# Shaping a minibinder against a PadR family regulator

A surface that mixes hydrophobic and charged groups poses a double problem. A binder must cover the nonpolar side chains closely while giving nearby polar groups partners to replace the water they lose. The site studied here, on a PadR family transcriptional regulator from Bradyrhizobium sp. Leo170, combined aliphatic and aromatic side chains with an acidic stretch of helix and a basic loop.

Target sequence: MDQIGQLEQMVMLAIQRLHPSAYGISLQKELKVRTGREYSVGTIYAVLDKIERKGFVKPKQGEATPERGGRAKIYFNLTAQGQAALQASLSAIDNLRANTRFAPVMS

Starting minibinder, 93 residues: MTAAEQVIIAIFQLLFILEKYPNIADDQFPYILYDFLKEVRSKLDAAPEVSERDKRRVRRRARRVVDRLLRDREADARALLDDLRREVERILG

Computed backbone of the complex, before any changes:
Amino acid sequence: MDQIGQLEQMVMLAIQRLHPSAYGISLQKELKVRTGREYSVGTIYAVLDKIERKGFVKPKQGEATPERGGRAKIYFNLTAQGQAALQASLSAIDNLRANTRFAPVMS
Amino acid sequence: MTAAEQVIIAIFQLLFILEKYPNIADDQFPYILYDFLKEVRSKLDAAPEVSERDKRRVRRRARRVVDRLLRDREADARALLDDLRREVERILG
């Protein structure tokens, strides 16, 4: 059973939040807004390739229109397998966090 | 990981996008290219062992490739980016 890395989890969550409009640039912006972290578009697409190979996401071509020169955005949707894997990973983290207290970090 | 290796990874990641998604919409294409330049600058800025002269040389070469692709989207991206990779290895290796 393959583990989902932290960035993979975040990208998969961002895909779910942005559905049905998740693509590399929107994922980058969502991660920056939600986590404060700036990932390059190249990094986002590398992660998308990894989770696609695991069967967790599928690319979908949006509608091509004459206004866009016959080109279309490529969107990414979680598969059923991906949703299940994400839920399992988040549930495991939630179970470990339960009743866990952390010492304050004083600055 | 050295600055050269990190810039080369960014180059391969850009090439991967352009080859896997050749029909990316026209309004996204410039953003992807400028994001690549931002990543190159970020990796160089994080490498105090690289001289400012060499940082500028690498950024200038990367910008020339981006400008070429913006002018002619049908240009041979693999050849341009392979040349850039070799120049990065020469300058930073």

All structures and mutational effects below came from computation, not from experiment.

In the starting model, the binder's first helix laid I17 against target V41 and Y45, and its K20 formed salt bridges with target D49 and E52. In the following loop, binder Y21 rested on target Y45, I74 and F76. From the second helix, binder Y31 and D35 hydrogen-bonded to target Q28. Each mutant was made from, and compared with, the baseline, meaning the best design so far.

## 1. Positions 17 and 23

Mutating I to V at position 17 and N to Q at position 23 was predicted to diminish binding. Valine is one carbon smaller than isoleucine, and it kept the contact with target Y45 but lost target V41. Loop position 23 only grazed target R71 and A72 with either amide. Poorer hydrophobic coverage was a plausible cause, although neither mutation was tested alone. The starting design remained the baseline.

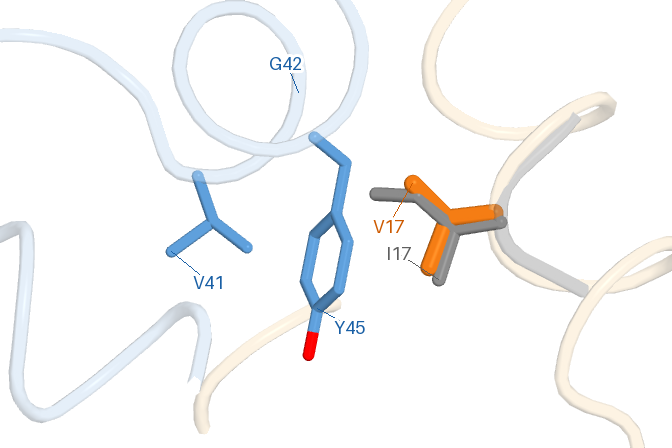
I to V at position 17, with the old side chain in gray, the new one in orange, and target V41, G42 and Y45 in blue. Here and below, any dashes link polar atoms that lie close in one sampled model; the description keeps to bonds found in a majority of the models.

## 2. Position 28

The mutation Q to Y at position 28 was predicted to be neutral and was not kept. At this second-helix position, both side chains lay against target Y23, I25 and K73, so the aromatic ring found no new partner. A backbone hydrogen bond appeared between binder A25 and target A72, without net benefit.

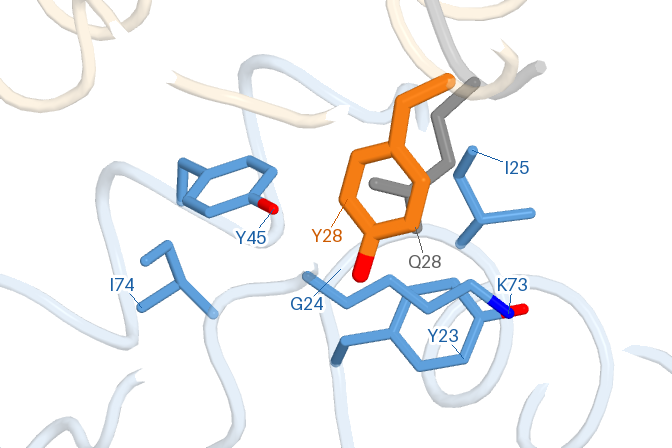
Q to Y at position 28, with target Y23, I25 and K73 among its neighbors.

## 3. Positions 24 and 28

Together, I to E at position 24 and Q to E at position 28 were predicted to boost binding, and this mutant became the baseline. In the binder loop, I24 had only brushed target R71, whereas E24 lay against target I74 and hydrogen-bonded to its backbone. Binder E28 kept target I25 but lost Y23 and K73, while binder D27 gained a salt bridge with target R68. Extra negative charge may have suited the basic target loop, but the credit could not be divided between the mutations.

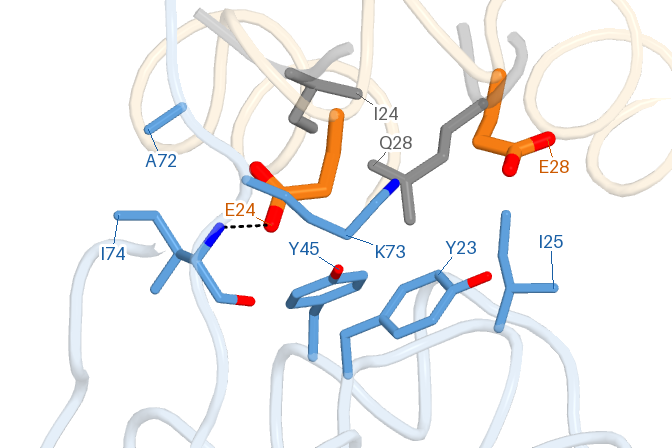
I to E at position 24 and Q to E at position 28, near target Y23, I25, K73 and I74.

## 4. Position 79

Changing A to R at position 79 left the design about as likely to bind, by the model. Neither side chain at this fourth-helix position made a lasting contact with the target. A close approach between binder K38 and target K32, both positive, disappeared to no evident effect, and the baseline stood.

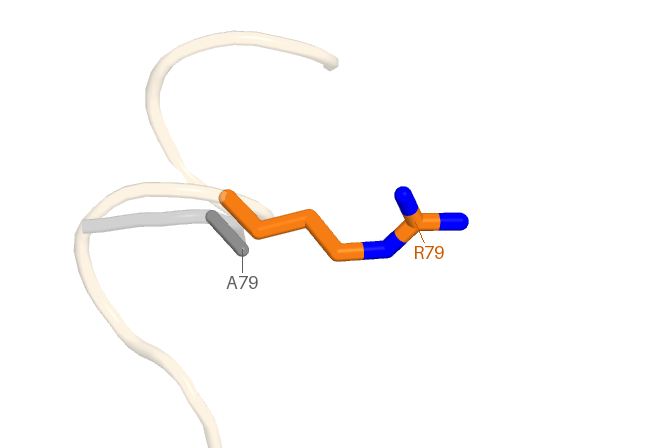
A to R at position 79, with no target residue near enough to draw.

## 5. Positions 23 and 39

The pair N to D at position 23 and E to S at position 39 was computed to be neutral, and neither was retained. Binder D23 still touched target R71 but lost the asparagine's hydrogen bond to the backbone of target A72. On the second helix, the short serine scarcely reached target S40. A new salt bridge from binder D27 to target R71 may have offset these losses.

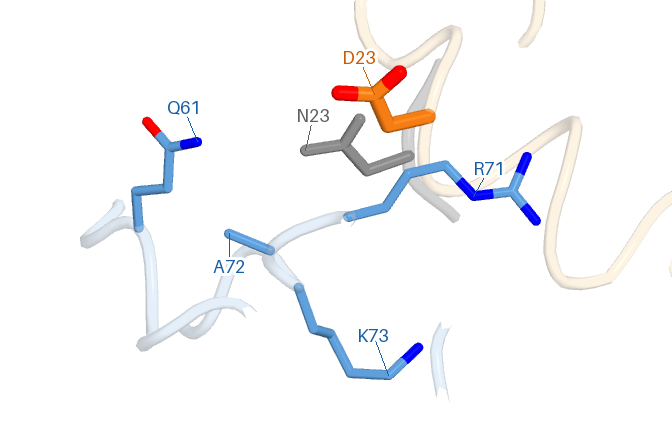
N to D at position 23, beside target R71, A72 and K73.

## 6. Positions 20 and 24

With K to I at position 20 and E to V at position 24, the mutant was less likely to bind, by the model. Isoleucine could not replace the lysine's salt bridges to target D49 and E52. Valine lost the hydrogen bond to the backbone of target I74 and only skimmed target R71. Leaving the acidic pair without its partner was a likely cost, though the mutations were not separated. Both were dropped.

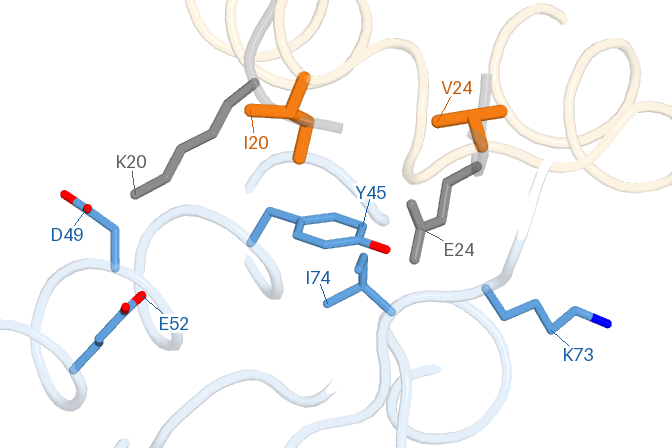
K to I at position 20 and E to V at position 24, with target D49, E52, K73 and I74.

## 7. Positions 26 and 35

Combining D to R at position 26 with D to M at position 35 was predicted to be strongly deleterious. No reliable bound arrangement emerged, so only the old contacts offered clues. Binder D35 had hydrogen-bonded to target Q28 and the backbone of target V41, a role that methionine fills poorly. Arginine at loop position 26 may also have been repelled by target R71. The baseline was unchanged.

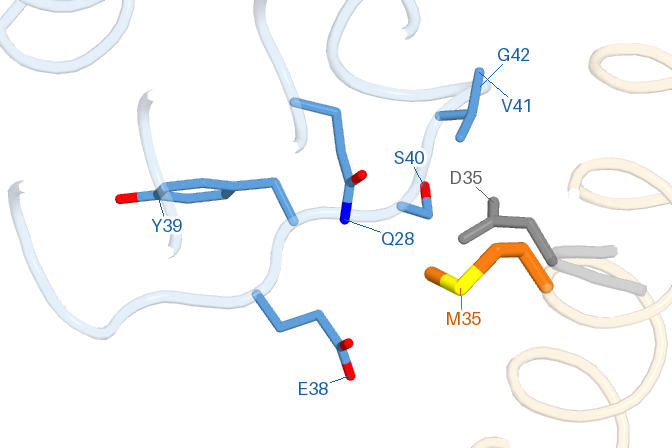
D to M at position 35, near target Q28, S40 and V41.

## 8. Positions 21 and 31

The mutations Y to I at position 21 and Y to F at position 31 were computed to be highly unfavorable and were discarded. The binder could no longer be placed on the target with confidence. Isoleucine lacked the broad ring that had covered target Y45, I74 and F76, and phenylalanine lacked the hydroxyl needed to hydrogen-bond to target Q28. Either loss, or both, could have been responsible.

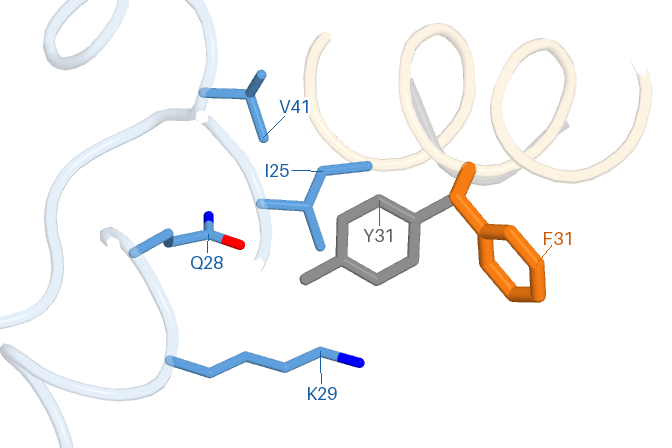
Y to F at position 31, with the mutant laid onto the earlier design's pose beside target I25, Q28, K29 and V41.

## 9. Positions 17 and 39

Introducing I to L at position 17 and E to L at position 39 was predicted to diminish binding sharply. Binder L17 still met target V41 and Y45, and binder L39 still met target S40. Elsewhere, binder Q13 gained a hydrogen bond to target T43, but binder K20 lost its salt bridge to target E52, and binder D35 no longer nestled against target V41. The new side-chain shapes may have shifted the fit, although the contacts did not fully explain so large a loss. Neither mutation was kept.

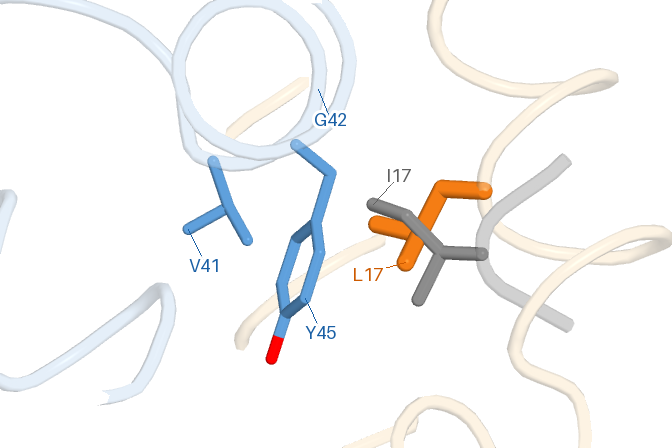
I to L at position 17, beside target V41, G42 and Y45.

## 10. Position 21

On its own, Y to L at position 21 made the design far less likely to bind, by the model. Leucine touched target Y45 but not I74 or F76, and neighboring binder K20 lost its salt bridges to target D49 and E52. New hydrogen bonds elsewhere did not compensate. This suggested that hydrophobicity alone was insufficient: the tyrosine probably both spanned the patch and helped position the lysine. It stayed in the baseline.

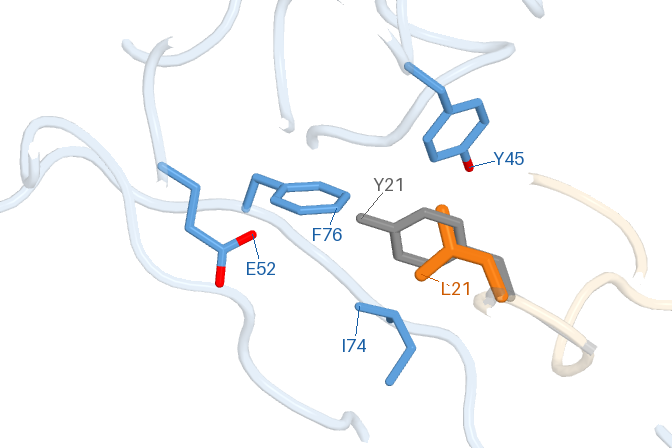
Y to L at position 21, with target Y45, E52, I74 and F76.

## 11. Positions 13 and 20

A mutant carrying Q to Y at position 13 and K to E at position 20 was predicted to be severely deleterious and was set aside. It gave no trustworthy model of the complex. Reversing the charge at position 20 would be expected to repel target D49 and E52. Binder Q13, also on the first helix, had sat against target G42, where a bulky ring may have lacked room.

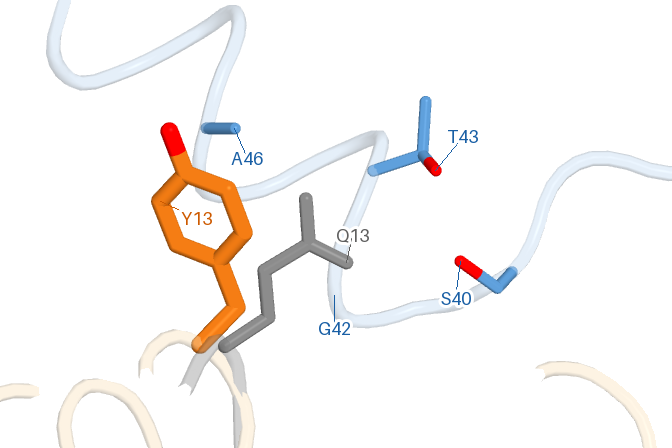
Q to Y at position 13, near target S40, G42, T43 and A46.

## 12. Positions 17 and 32

Changing I to A at position 17 and I to M at position 32 was computed to be very unfavorable, so the baseline held. Like valine earlier, alanine retained target Y45 and lost target V41. On the second helix, M32 reached target V41, whereas I32 had only grazed target I25. Touching V41 from another position apparently did not rescue the design, though the methionine could have carried its own cost.

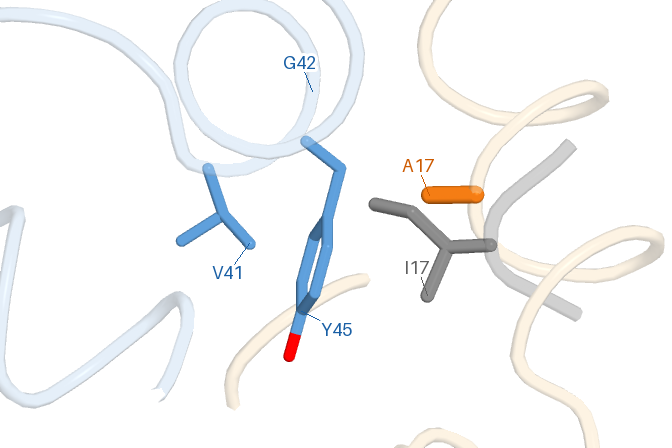
I to A at position 17, beside target V41, G42 and Y45.

## 13. Positions 39 and 89

The combination of E to D at position 39 and E to I at position 89 was predicted to be beneficial, and both entered the baseline. Aspartate kept the negative charge and the contact with target S40 on a shorter side chain. Position 89, on the fourth helix, had no persistent target contact before or after. The like-charge approach of binder K38 to target K32 vanished, but that had also happened in the neutral mutant 4. The contacts thus left the gain unexplained.

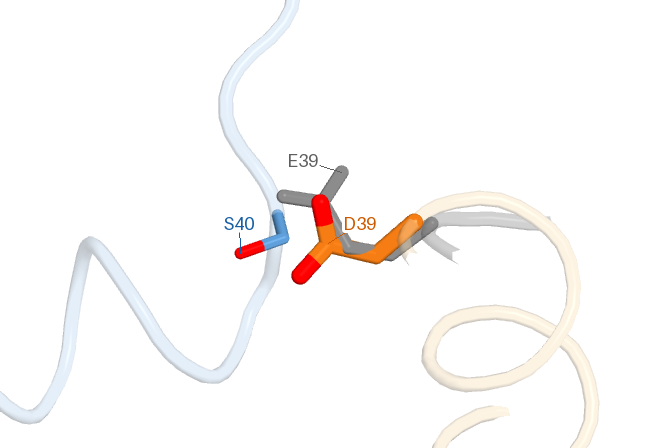
E to D at position 39, next to target S40.

## 14. Position 16

The mutation F to M at position 16 was predicted to leave binding about the same and was not adopted. Both side chains reached from the first helix to target Y45 and D49, and binder Q13 picked up a contact with target A46. A flexible nonpolar chain seemed to serve here about as well as an aromatic ring.

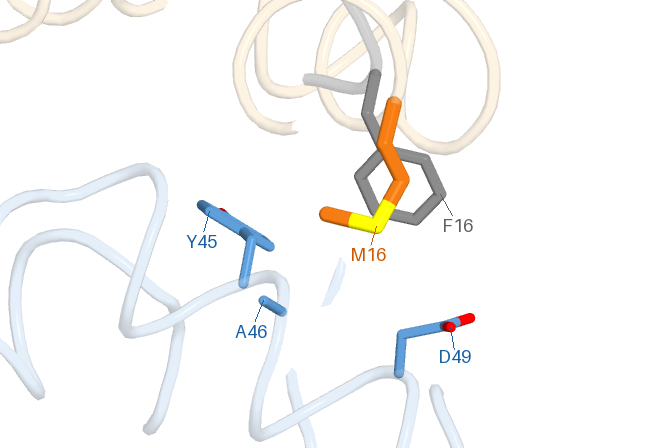
F to M at position 16, with target Y45, A46 and D49.

## 15. Positions 13 and 27

Mutating Q to T at position 13 and D to Q at position 27 was predicted to diminish binding greatly. Threonine preserved the contact with target G42. In the loop, glutamine traded the aspartate's salt bridges with target R68 and K73 for a hydrogen bond to the backbone of target I74. Binder Y21 left target I74 and hydrogen-bonded to target D49 and E52, while binder N23 lost its hold on target R71 and A72. Removing the charge may have rearranged this region, but the threonine could not be excluded as a cause. Neither mutation was carried forward.

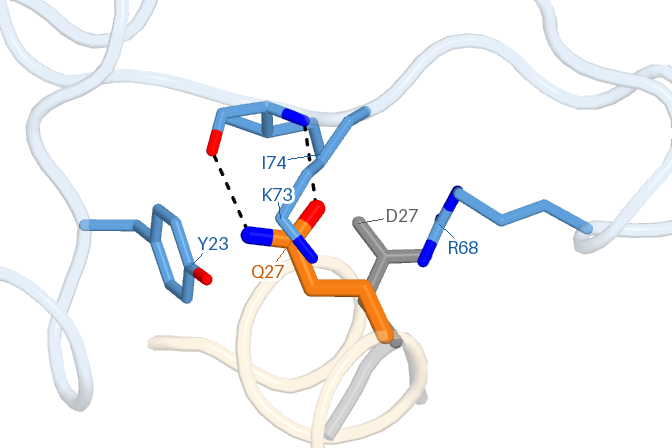
D to Q at position 27, with the old binder laid onto the new pose near target Y23, R68, K73 and I74.

## 16. Position 24

The single mutation E to L at position 24 was computed to be favorable and set a new baseline. In the preceding baseline's model, E24 had touched target Y23 and formed a salt bridge with target K73, whereas leucine merely brushed target R71. Its neighbors changed partners: binder A25 and D26 settled against target R68, binder E28 regained target Y23, and binder N23 drew away from target R71 and A72. The benefit may therefore have come from reseating the loop. The glutamate acquired in mutant 3 was evidently dispensable.

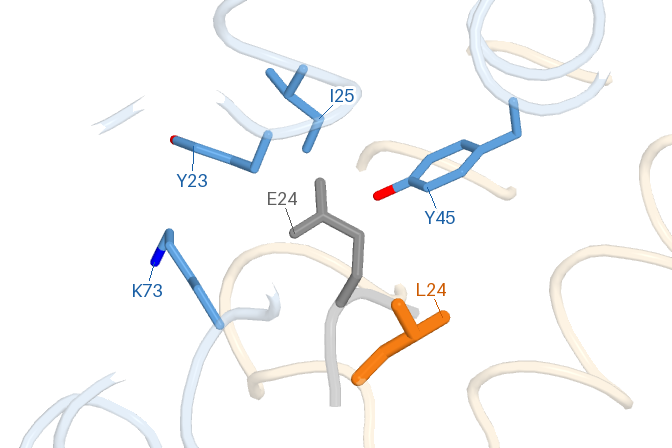
E to L at position 24, with target Y23, I25, Y45 and K73.

## 17. Positions 20 and 24

After K to Y at position 20 and L to R at position 24, the design was much less likely to bind, by the model, and the baseline was kept. No dependable binding geometry was found. Tyrosine could not supply a positive charge to target D49 and E52, and arginine would have brought one close to target R71. Both were plausible liabilities.

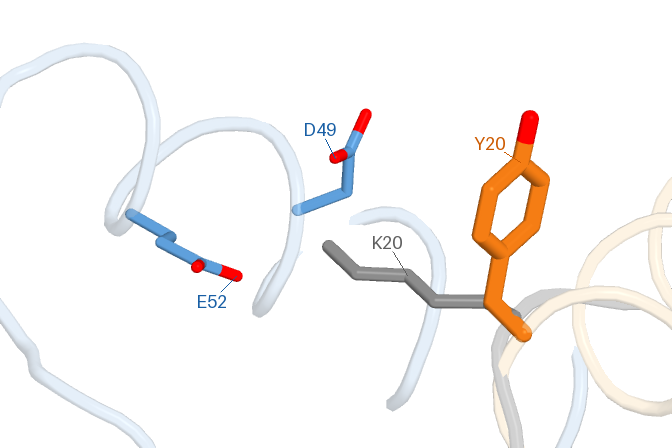
K to Y at position 20, with the mutant laid onto the earlier design's pose beside target D49 and E52.

## 18. Position 26

Changing D to H at position 26 was predicted to be neutral. Histidine stayed against target R68, although the backbone-to-backbone hydrogen bond with that residue was lost. Neither this bond nor a negative charge seemed essential at this loop position. The baseline retained aspartate.

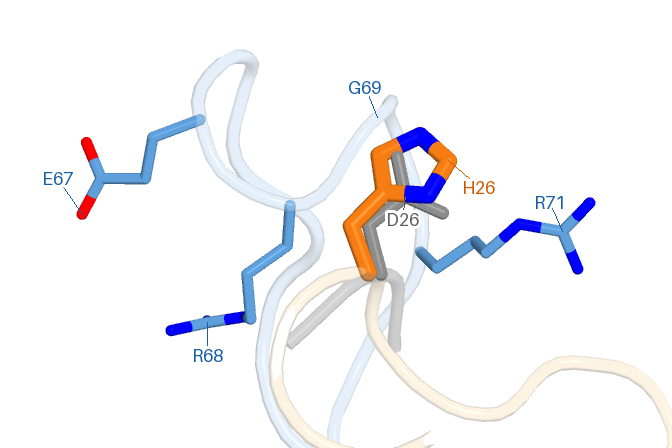
D to H at position 26, near target E67, R68, G69 and R71.

## 19. Positions 23 and 35

Pairing N to F at position 23 with D to N at position 35 was predicted to be deleterious, and neither was kept. Position 23 remained at the fringe of target R71 and A72. Binder N35 preserved the hydrogen bond to the backbone of target V41 but lost the one to target Q28. A carboxylate accepts hydrogen bonds through both oxygens, so aspartate may have bridged these partners better than an amide could. A largely exposed phenylalanine may also have contributed.

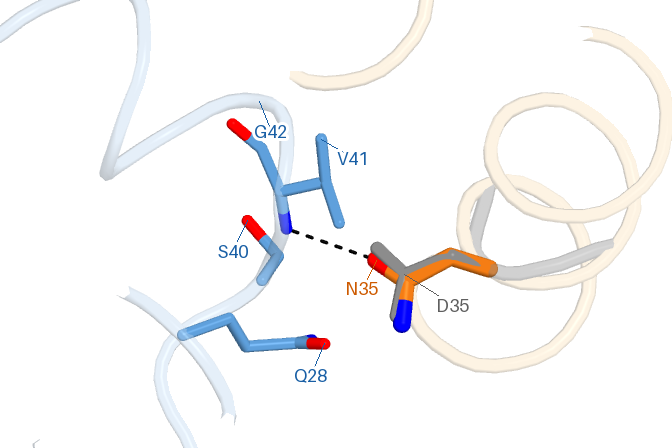
D to N at position 35, with target Q28, S40, V41 and G42.

## The resulting design

Mutant 16 was the best overall. Relative to the start, it carried I to L at position 24, Q to E at position 28, E to D at position 39 and E to I at position 89. By the model it was far more likely to bind, and its interface was predicted with confidence.

Final sequence: MTAAEQVIIAIFQLLFILEKYPNLADDEFPYILYDFLKDVRSKLDAAPEVSERDKRRVRRRARRVVDRLLRDREADARALLDDLRREVIRILG

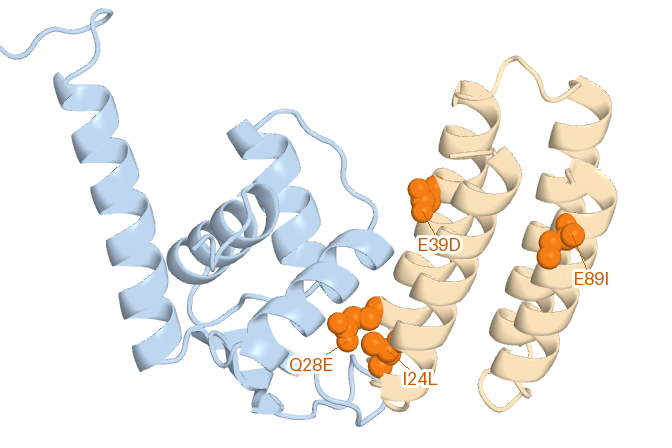
The final complex, with the target in pale blue, the binder in pale orange and the side chains that differ from the start as orange spheres.

## What this target wanted from a binder

The predictions favored a hydrophobic center with well-placed charges around it. The clearest case was binder Y21, whose ring spanned target Y45, I74 and F76 as leucine could not. They also favored isoleucine at position 17, against target V41 and Y45, and a positive lysine at position 20, facing target D49 and E52. Every mutant that replaced either fared worse, although each carried another mutation too.

On the second helix, the preferred designs kept D35 to bridge target Q28 and the V41 backbone, and Y31 to cover target I25 and V41 while hydrogen-bonding to Q28. They also had acidic residues at binder positions 27 and 28, near the basic target loop, and aspartate at position 39. This evidence likewise came from paired mutations. Single mutations showed that leucine was favored over glutamate at position 24, and that positions 16, 26 and 79 tolerated some change.

The predictions argued against shrinking or reshaping binder I17 and Y21, removing the charges of binder K20, D27 or D35, and adding arginine opposite the target's basic loop.